Target, an ester cyclase from Streptomyces: MNHLEQLYRRWLQDFWGGDFEVAQDILTPGFVGHWPGQDVHGPGGAIEQVEQSHACFSDINTTLDVGPLVDGSLVAARWTFHGSYRGGIPGATAPAGTRIGFTGHDLFRAEGDRFAEYWVVSDVLGMMTRLGALGG

Starting binder, a nanobody (VHH): EVQLVESGGGLVQTGDSLRLSCAASGSNVGHLVMAWFRQAPGKQRELVARVIDPDTARYADFAKVRFTISRDTAKQTVYLQMSSLRPEDTAVYYCAVRPFGQGYWGQGTQVTVSS

Modelled complex:
């Protein structure tokens, strides 16, 4: 198994599953993550993003749909997020307990044996629509 | 939709204390991670502290000893108690809620610490 493929599987399964100590092992200290509308810095910044997801959803399970595809230092993948809504997203009208899923794509650039840069695009519009949060 | 309003900033001297407040309105954000960030002139915005449901507080290393974050869920308000302020704490302080990277930010409150 390619080393970068192993890193990506630790990102998707362990890190996003709540094992936050993994971030120091798989991300460089200078890591930059490009989430829509904001840049996130270092392993600590990435951990905060996962904390936000666990605050909004329980019973999280993220499945790998395509990849990971590795080309040189780049890793790309398509995933589906599943979770039970806990309430609290501004504008949402769906009750707590509503199951939702949505898809996204990851792109990483590695430096050595760790990821240094990350881009994500996900179907947040689809998620917000299913939670009834659009229209405000 | 959701509005976050910071208050409590001001001009103080080295060694003083300040208490910042961030009131949320428009939506119930009590389950979300609420955080304080700061941005000094010419620098990137940096995480100061956050409160996680339940009442777990987490801090950046520079804040761990001198700052305390707390939350009043009934008032939908998060606080940052800052002690032993230093000139390097001078910044605009922002309150944030950022589910799935969708950032809801306040306008910020200026803290200026003179020598």
């Amino acid at each position: 198994m390619n080393h970068l493929e192993q890193l990506y599987r630790r990102w998707l399964q362990d890190f996003w599953g709540g094992d936050f100590e993994v971030a120091q092992d798989i991300l460089t200290p200078g890591f930059v993550g490009h989430w829509p509308g904001q840049d996130v810095h270092g392993p600590g910044g990435a951990i905060e993003q996962v904390e936000q997801s666990h605050a909004c959803f329980s019973d999280i399970n993220t499945t790998l749909d395509v990849g990971p595809l590795v080309d040189g230092s780049l890793v790309a993948a398509r995933w589906t997020f599943h979770g039970s809504y806990r309430g609290g997203i501004p504008g949402a009208t769906a009750p707590a307990g509503t199951r939702i899923g949505f898809t996204g794509h990851d792109l990483f650039r590695a430096e050595g044996d760790r990821f240094a840069e990350y881009w994500v695009v996900s179907d947040v519009l689809g998620m917000m629509t299913r939670l009834g949060a659009l229209g405000g | 939709e959701v509005q976050l309003v910071e208050s409590g900033g001001g001009l103080v001297q080295t060694g003083d204390s300040l208490r910042l407040s961030c009131a949320a309105s428009g939506s119930n954000v009590g389950h979300l991670v609420m955080a304080w960030f700061r941005q000094a002139p010419g620098k990137q915005r940096e995480l100061v502290a956050r409160v996680i449901d339940p009442d777990t507080a987490r801090y950046a290393d520079f804040a761990k000893v001198r700052f305390t974050i707390s939350r009043d869920t009934a008032k939908q308000t998060v606080y940052l108690q800052m002690s032993s302020l230093r000139p390097e704490d001078t910044a605009v302080y922002y309150c944030a809620v950022r589910p799935f990277g969708q950032g809801y930010w306040g306008q910020g409150t200026q803290v200026t610490v003179s020598s």

The site on the target comprised a helical stretch from the acidic Glu48 and Glu51 to Cys56, the adjoining Phe57, a second helix bearing Met127, and a loop from Arg86 to Pro90. Residues are numbered sequentially along each chain, not by an antibody scheme. All structures and binding effects described here were computed and would need to be verified by experiment.

## Variant 1: P99W

P99W replaced a CDR3 proline that only grazed target Gln52, Cys56 and Pro90. The variant ranked about level with the starting design, which remained the template (the best design so far, on which each variant was built). The tryptophan lay against target Ile89 and Pro90, but this added contact brought no evident benefit.

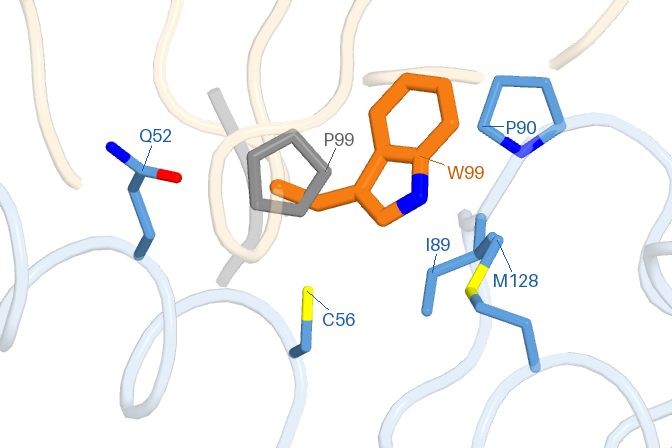
P99W beside target Gln52, Cys56, Ile89, Pro90 and Met128, with the old side chain in gray, the new one in orange and target residues in blue. In every panel, a dashed line is a polar contact in that particular model; the discussion ignores those that don't recur across predictions.

## Variant 2: D53E

In CDR2, D53E lengthened an acidic side chain that formed a salt bridge with target Arg86. The ranking was essentially unchanged, and the template was kept. Glutamate preserved the bridge, suggesting that either acid could reach the arginine. Nearby, binder His31 gained contact with target Gly87, and binder Leu32 traded target Gly88 for Ala55.

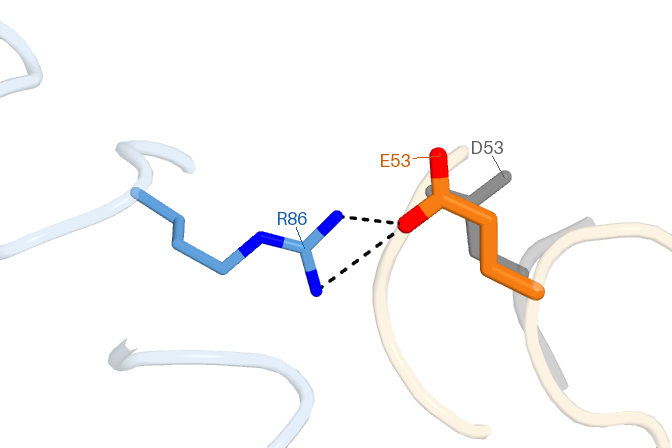
D53E with target Arg86.

## Variant 3: V33P

Binder Val33, in CDR1, rested against target Glu51 and Gln52 before the change V33P. This variant came out behind in the prediction. No reliable pose was obtained, but proline lacks a backbone NH and restricts the chain, so it may have distorted the base of the loop.

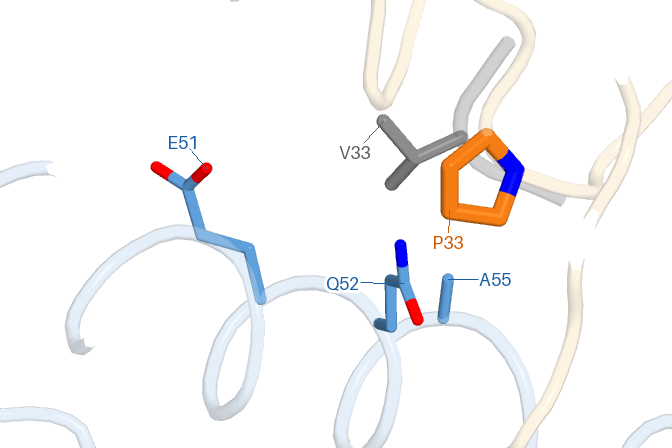
V33P near target Glu51, Gln52 and Ala55.

## Variant 4: F100V

F100V removed the CDR3 aromatic ring that lay among target Ser53, Cys56, Phe57, Phe102 and Met127. The variant ranked lower than the template and could not be placed with confidence. Valine was probably too short to fill this largely hydrophobic pocket.

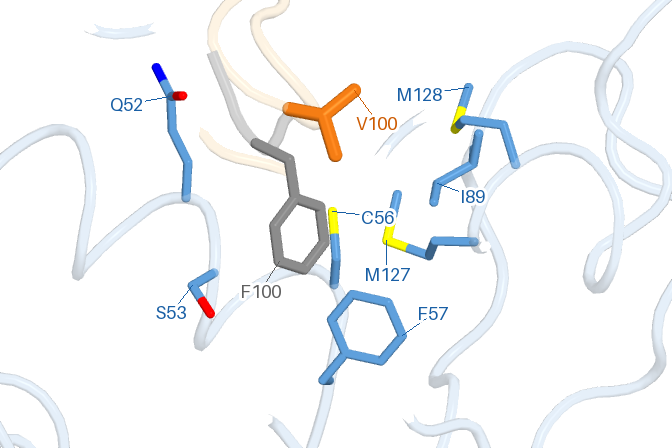
F100V among target Ser53, Cys56, Phe57, Met127 and their neighbours.

## Variant 5: S27F, R98Y, F100I, Y104P

S27F and Y104P altered two binder residues touching target Pro90, and F100I replaced the ring in the pocket. R98Y removed an arginine that hydrogen-bonded to target Gln38 and paired with Glu48. The combination ranked far lower, and its binding mode was uncertain. Loss of the pocket ring plausibly contributed, as in F100V, although the four effects could not be separated.

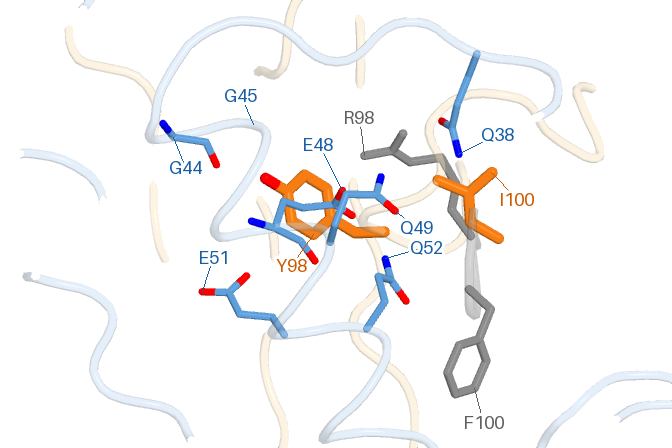
F100I and R98Y, superimposed on the template's pose, near target Gln38, Glu48, Gln49, Glu51 and Gln52.

## Variant 6: I52V

I52V trimmed a methyl group from a CDR2 residue lying against target Glu51. The variant ranked higher and became the template. Valine still touched target Glu51, while binder His31 gained contact with target Arg86 and binder Arg98 lost its hydrogen bond to target Gln38. The smaller side chain may have let CDR1 settle closer to the target loop.

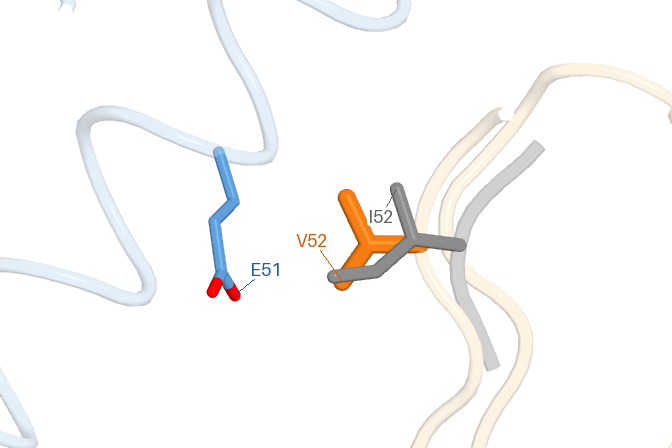
I52V with target Glu51.

## Variant 7: H31L

H31L replaced a CDR1 histidine that lay against target Arg86 and Gly87 and hydrogen-bonded to their backbone. The prediction put this variant far behind. Leucine found no stable contact, and the binder shifted: its Val33 left target Glu51 and Gln52, and its Asp53 lost the bridge to Arg86. Binder Leu47, Val97 and Arg98 instead met target Glu48, Pro90 and Gln49, respectively. The histidine's hydrogen bonds, which a leucine side chain cannot make, probably held the binder in register.

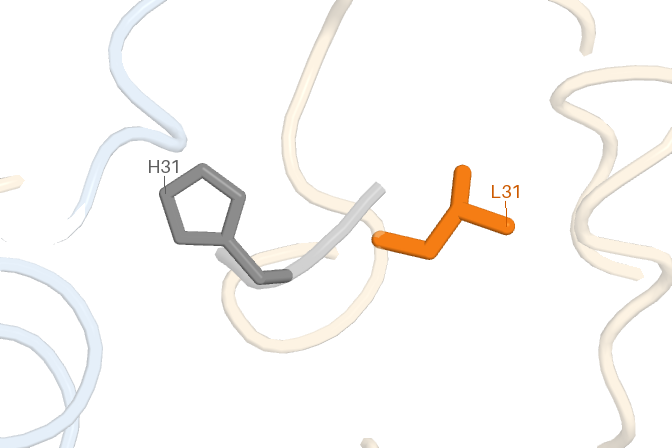
H31L, with the template superimposed on the variant's pose and no target residue near enough to draw.

## Variant 8: S27L

S27L placed a larger, nonpolar residue at a CDR1 position that only brushed target Ile89 and Pro90. It ranked about the same and was not carried forward. Leucine made only glancing contact with target Pro90, consistent with a peripheral position. Elsewhere, binder Arg98 regained its hydrogen bond to target Gln38.

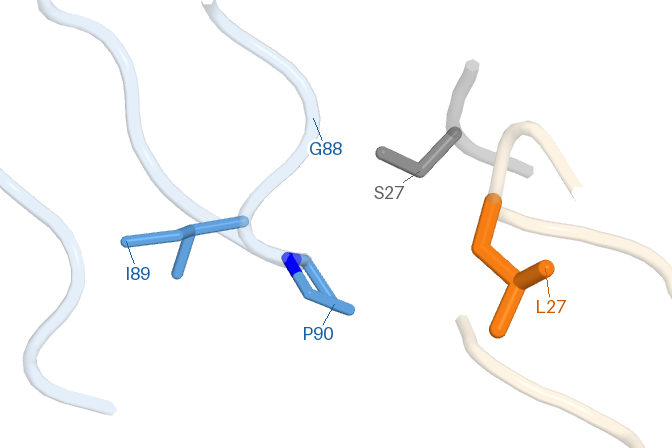
S27L near target Gly88, Ile89 and Pro90.

## Variant 9: V33I, G103S

V33I enlarged the binder valine facing target Glu51 and Gln52, and G103S changed a CDR3 glycine with no persistent target contact. Together they ranked lower. The isoleucine additionally reached target Ala55 and the serine remained unengaged, while binder Asp53 lost its salt bridge to target Arg86. That loss, or reduced backbone freedom in CDR3, may have been responsible, but neither change was tested alone.

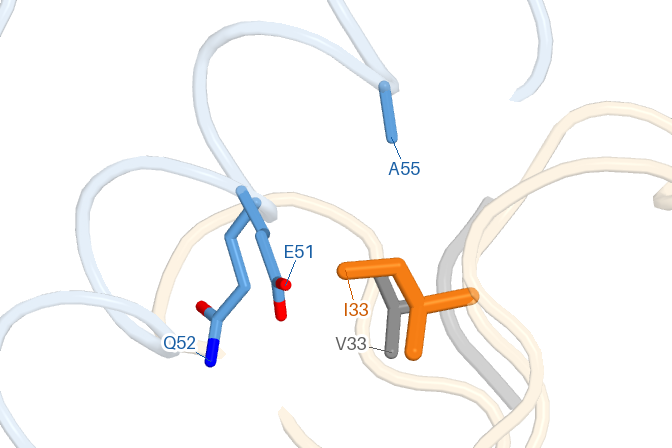
V33I beside target Glu51, Gln52 and Ala55.

## Variant 10: N28S, Y104H

N28S shortened a CDR1 residue that skimmed target Gly88, and Y104H replaced a CDR3 tyrosine resting on target Pro90. The pair came out behind the template. Both contacts persisted, but binder His31 no longer packed against target Arg86, and binder Gln44 gained a hydrogen bond to target His41. The smaller, more polar histidine ring may have covered the proline less well, although N28S could also have contributed.

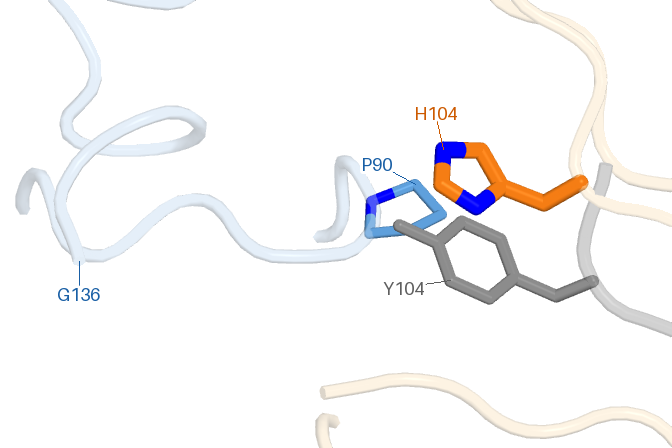
Y104H with target Pro90 and Gly136.

## Variant 11: V97I

V97I added a methyl group to a CDR3 residue that had no lasting contact with the target. This variant came out ahead in the prediction and became the template, now carrying I52V and V97I. The isoleucine reached target Pro90, probably filling a small gap beside the nonpolar ring while preserving valine's branched shape.

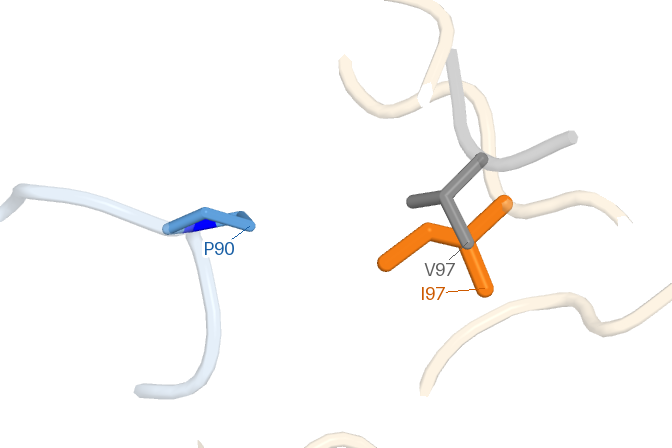
V97I with target Pro90.

## Variant 12: N28D, V33I, R98E, P99W

In CDR1, N28D changed the residue skimming target Gly88, and V33I the one against target Glu51 and Gln52. In CDR3, R98E reversed a charge paired with target Glu48, and P99W replaced the proline loosely touching target Gln52, Cys56, Ile89 and Pro90. The variant ranked higher, and all four changes entered the template.

Binder Trp99 lay against target Ile89, Pro90 and Met128, and binder Ile33 extended to Ala55. Binder Asp28 only grazed target Gly87 and Gly88, and Glu98 had no stable partner. Elsewhere in the binder, Leu32 gained contact with target Gly88 and Phe100 a backbone hydrogen bond to target Gln52, whereas His31 lost its packing against target Gly87, and Arg50 its contact with target Glu48 and bridge to Glu51. Broader nonpolar packing may have outweighed the lost salt bridges. Since P99W had been neutral alone and V33I had belonged to a lower-ranked pair, no single change could be credited.

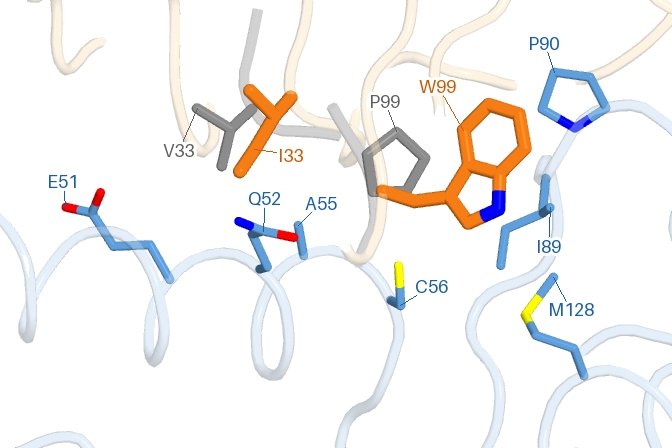
P99W and V33I with target Glu51, Gln52, Ala55, Ile89, Pro90 and Met128.

## Variant 13: A57T, F100Y

A57T altered a CDR2 residue with no stable target contact. F100Y added a hydroxyl to the binder ring seated among target Ser53, Cys56, Phe57 and Met127. The pair came out ahead, and both changes were carried forward. Tyrosine kept those contacts and the backbone hydrogen bond to target Gln52, added a hydrogen bond to Ser53, and reached Val124 and Met128. Binder Val29 also met target Gly88. A pocket lined with nonpolar residues and a serine plausibly suited tyrosine, although an indirect effect of the threonine, still out of contact, could not be excluded.

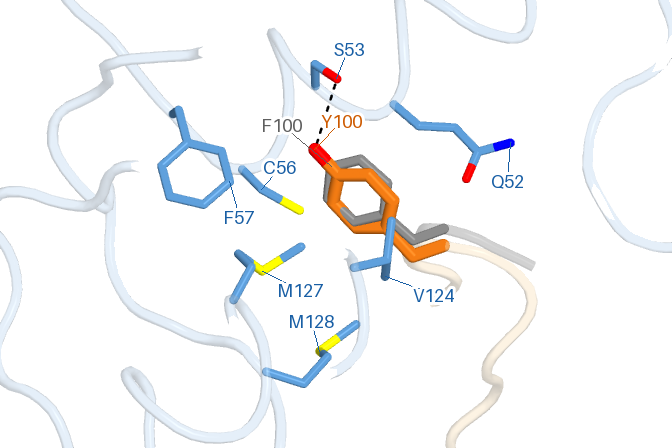
F100Y among target Gln52, Ser53, Cys56, Phe57, Val124, Met127 and Met128.

## Variant 14: H31R, W99Q

H31R replaced the binder histidine hydrogen-bonded to the backbone of target Arg86 and Gly87, and W99Q the tryptophan covering target Ile89, Pro90 and Met128. The variant ranked far lower, with no dependable pose. Arginine may have been too long to reproduce the histidine's hydrogen bonds, and its charge could have been repelled by target Arg86. Glutamine also offered much less nonpolar surface than tryptophan.

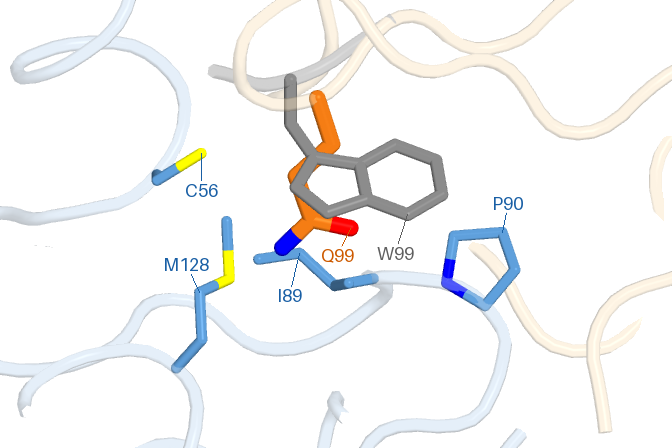
W99Q, superimposed on the template's pose, near target Cys56, Ile89, Pro90 and Met128.

## Variant 15: L32K, W99E, Y100N, Y104G

L32K changed a CDR1 leucine touching target Cys56 and Gly88. W99E, Y100N and Y104G removed three CDR3 aromatics: the first against target Ile89, Pro90 and Met128, the second in the pocket, and the third on Pro90. This set fell far behind in the prediction. Its contacts could not be modelled reliably, but exchanging so much nonpolar surface for charged, polar or absent side chains probably dismantled the core of the interface.

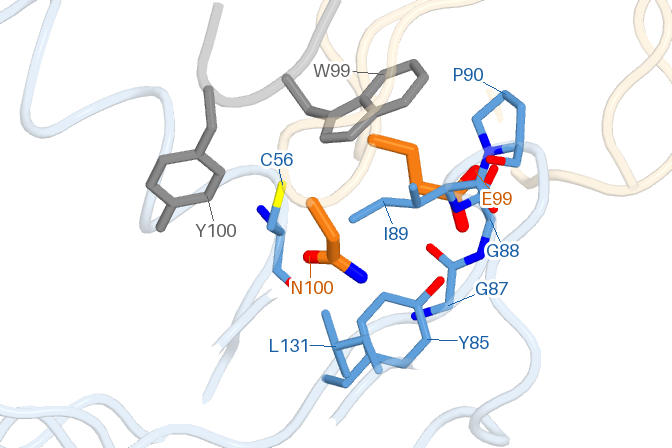
Y100N and W99E, superimposed on the template's pose, near target Cys56, Tyr85, Ile89, Pro90 and Leu131.

## Variant 16: V29G, H31P, L32F, R58K

V29G, H31P and L32F altered CDR1 residues that together contacted target Cys56 and Arg86 to Gly88. R58K replaced a CDR2 arginine forming salt bridges with target Glu48 and Glu51. The variant ranked far lower and yielded no trustworthy pose. Loss of the histidine was a plausible cause, in keeping with H31L, though the other changes may have reshaped CDR1 or weakened the charge pairing.

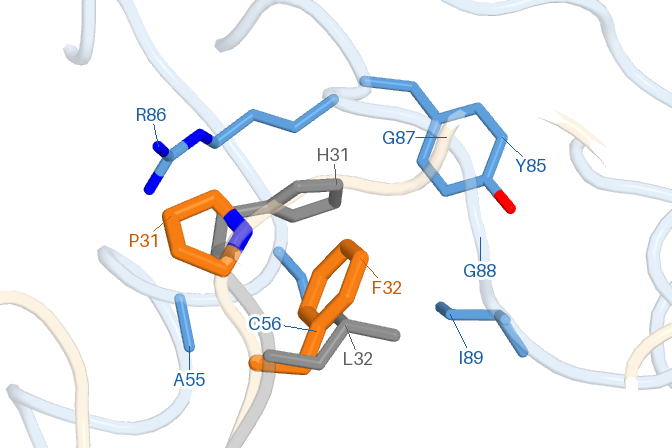
L32F and H31P, superimposed on the template's pose, near target Ala55, Cys56 and Tyr85 to Ile89.

## Resulting design and site preferences

Variant 13 was the best design overall and ranked far higher than the start, with a confidently predicted interface. It carried N28D, V33I, I52V, A57T, V97I, R98E, P99W and F100Y.

Final sequence: EVQLVESGGGLVQTGDSLRLSCAASGSDVGHLIMAWFRQAPGKQRELVARVVDPDTTRYADFAKVRFTISRDTAKQTVYLQMSSLRPEDTAVYYCAIEWYGQGYWGQGTQVTVSS

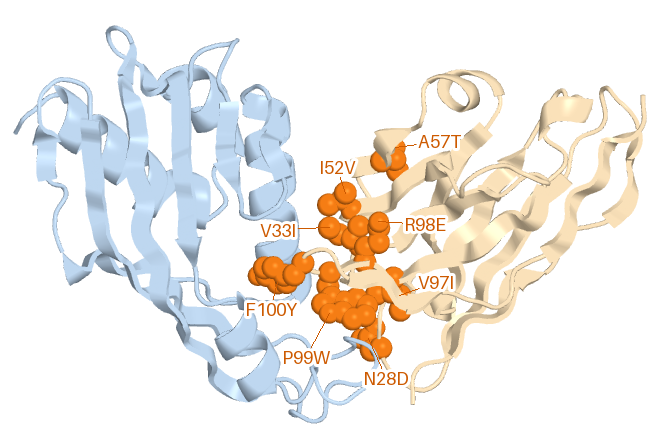
The final complex, with the target in pale blue, the binder in pale orange and side chains that differ from the start as orange spheres.

The predictions favored a binder with two anchors. One was an aromatic ring at position 100, in the pocket formed by target Cys56, Phe57 and Met127, where tyrosine could also hydrogen-bond to Ser53. The other was histidine at position 31, hydrogen-bonded to the backbone of target Arg86 and Gly87.

Around these, the favored binder enclosed target Pro90 with its Val2, Ile97, Trp99 and Tyr104, and set its aliphatic Val29, Leu32 and Ile33 against the target loop and helix. Facing the acidic target Glu48 and Glu51, it had a compact valine at position 52 and a positive charge at Arg58, whereas the salt bridge from binder Arg98 appeared dispensable.

The predictions disfavored replacing binder His31, putting a small aliphatic residue at position 100 or proline at position 33, and removing several nonpolar contacts at once.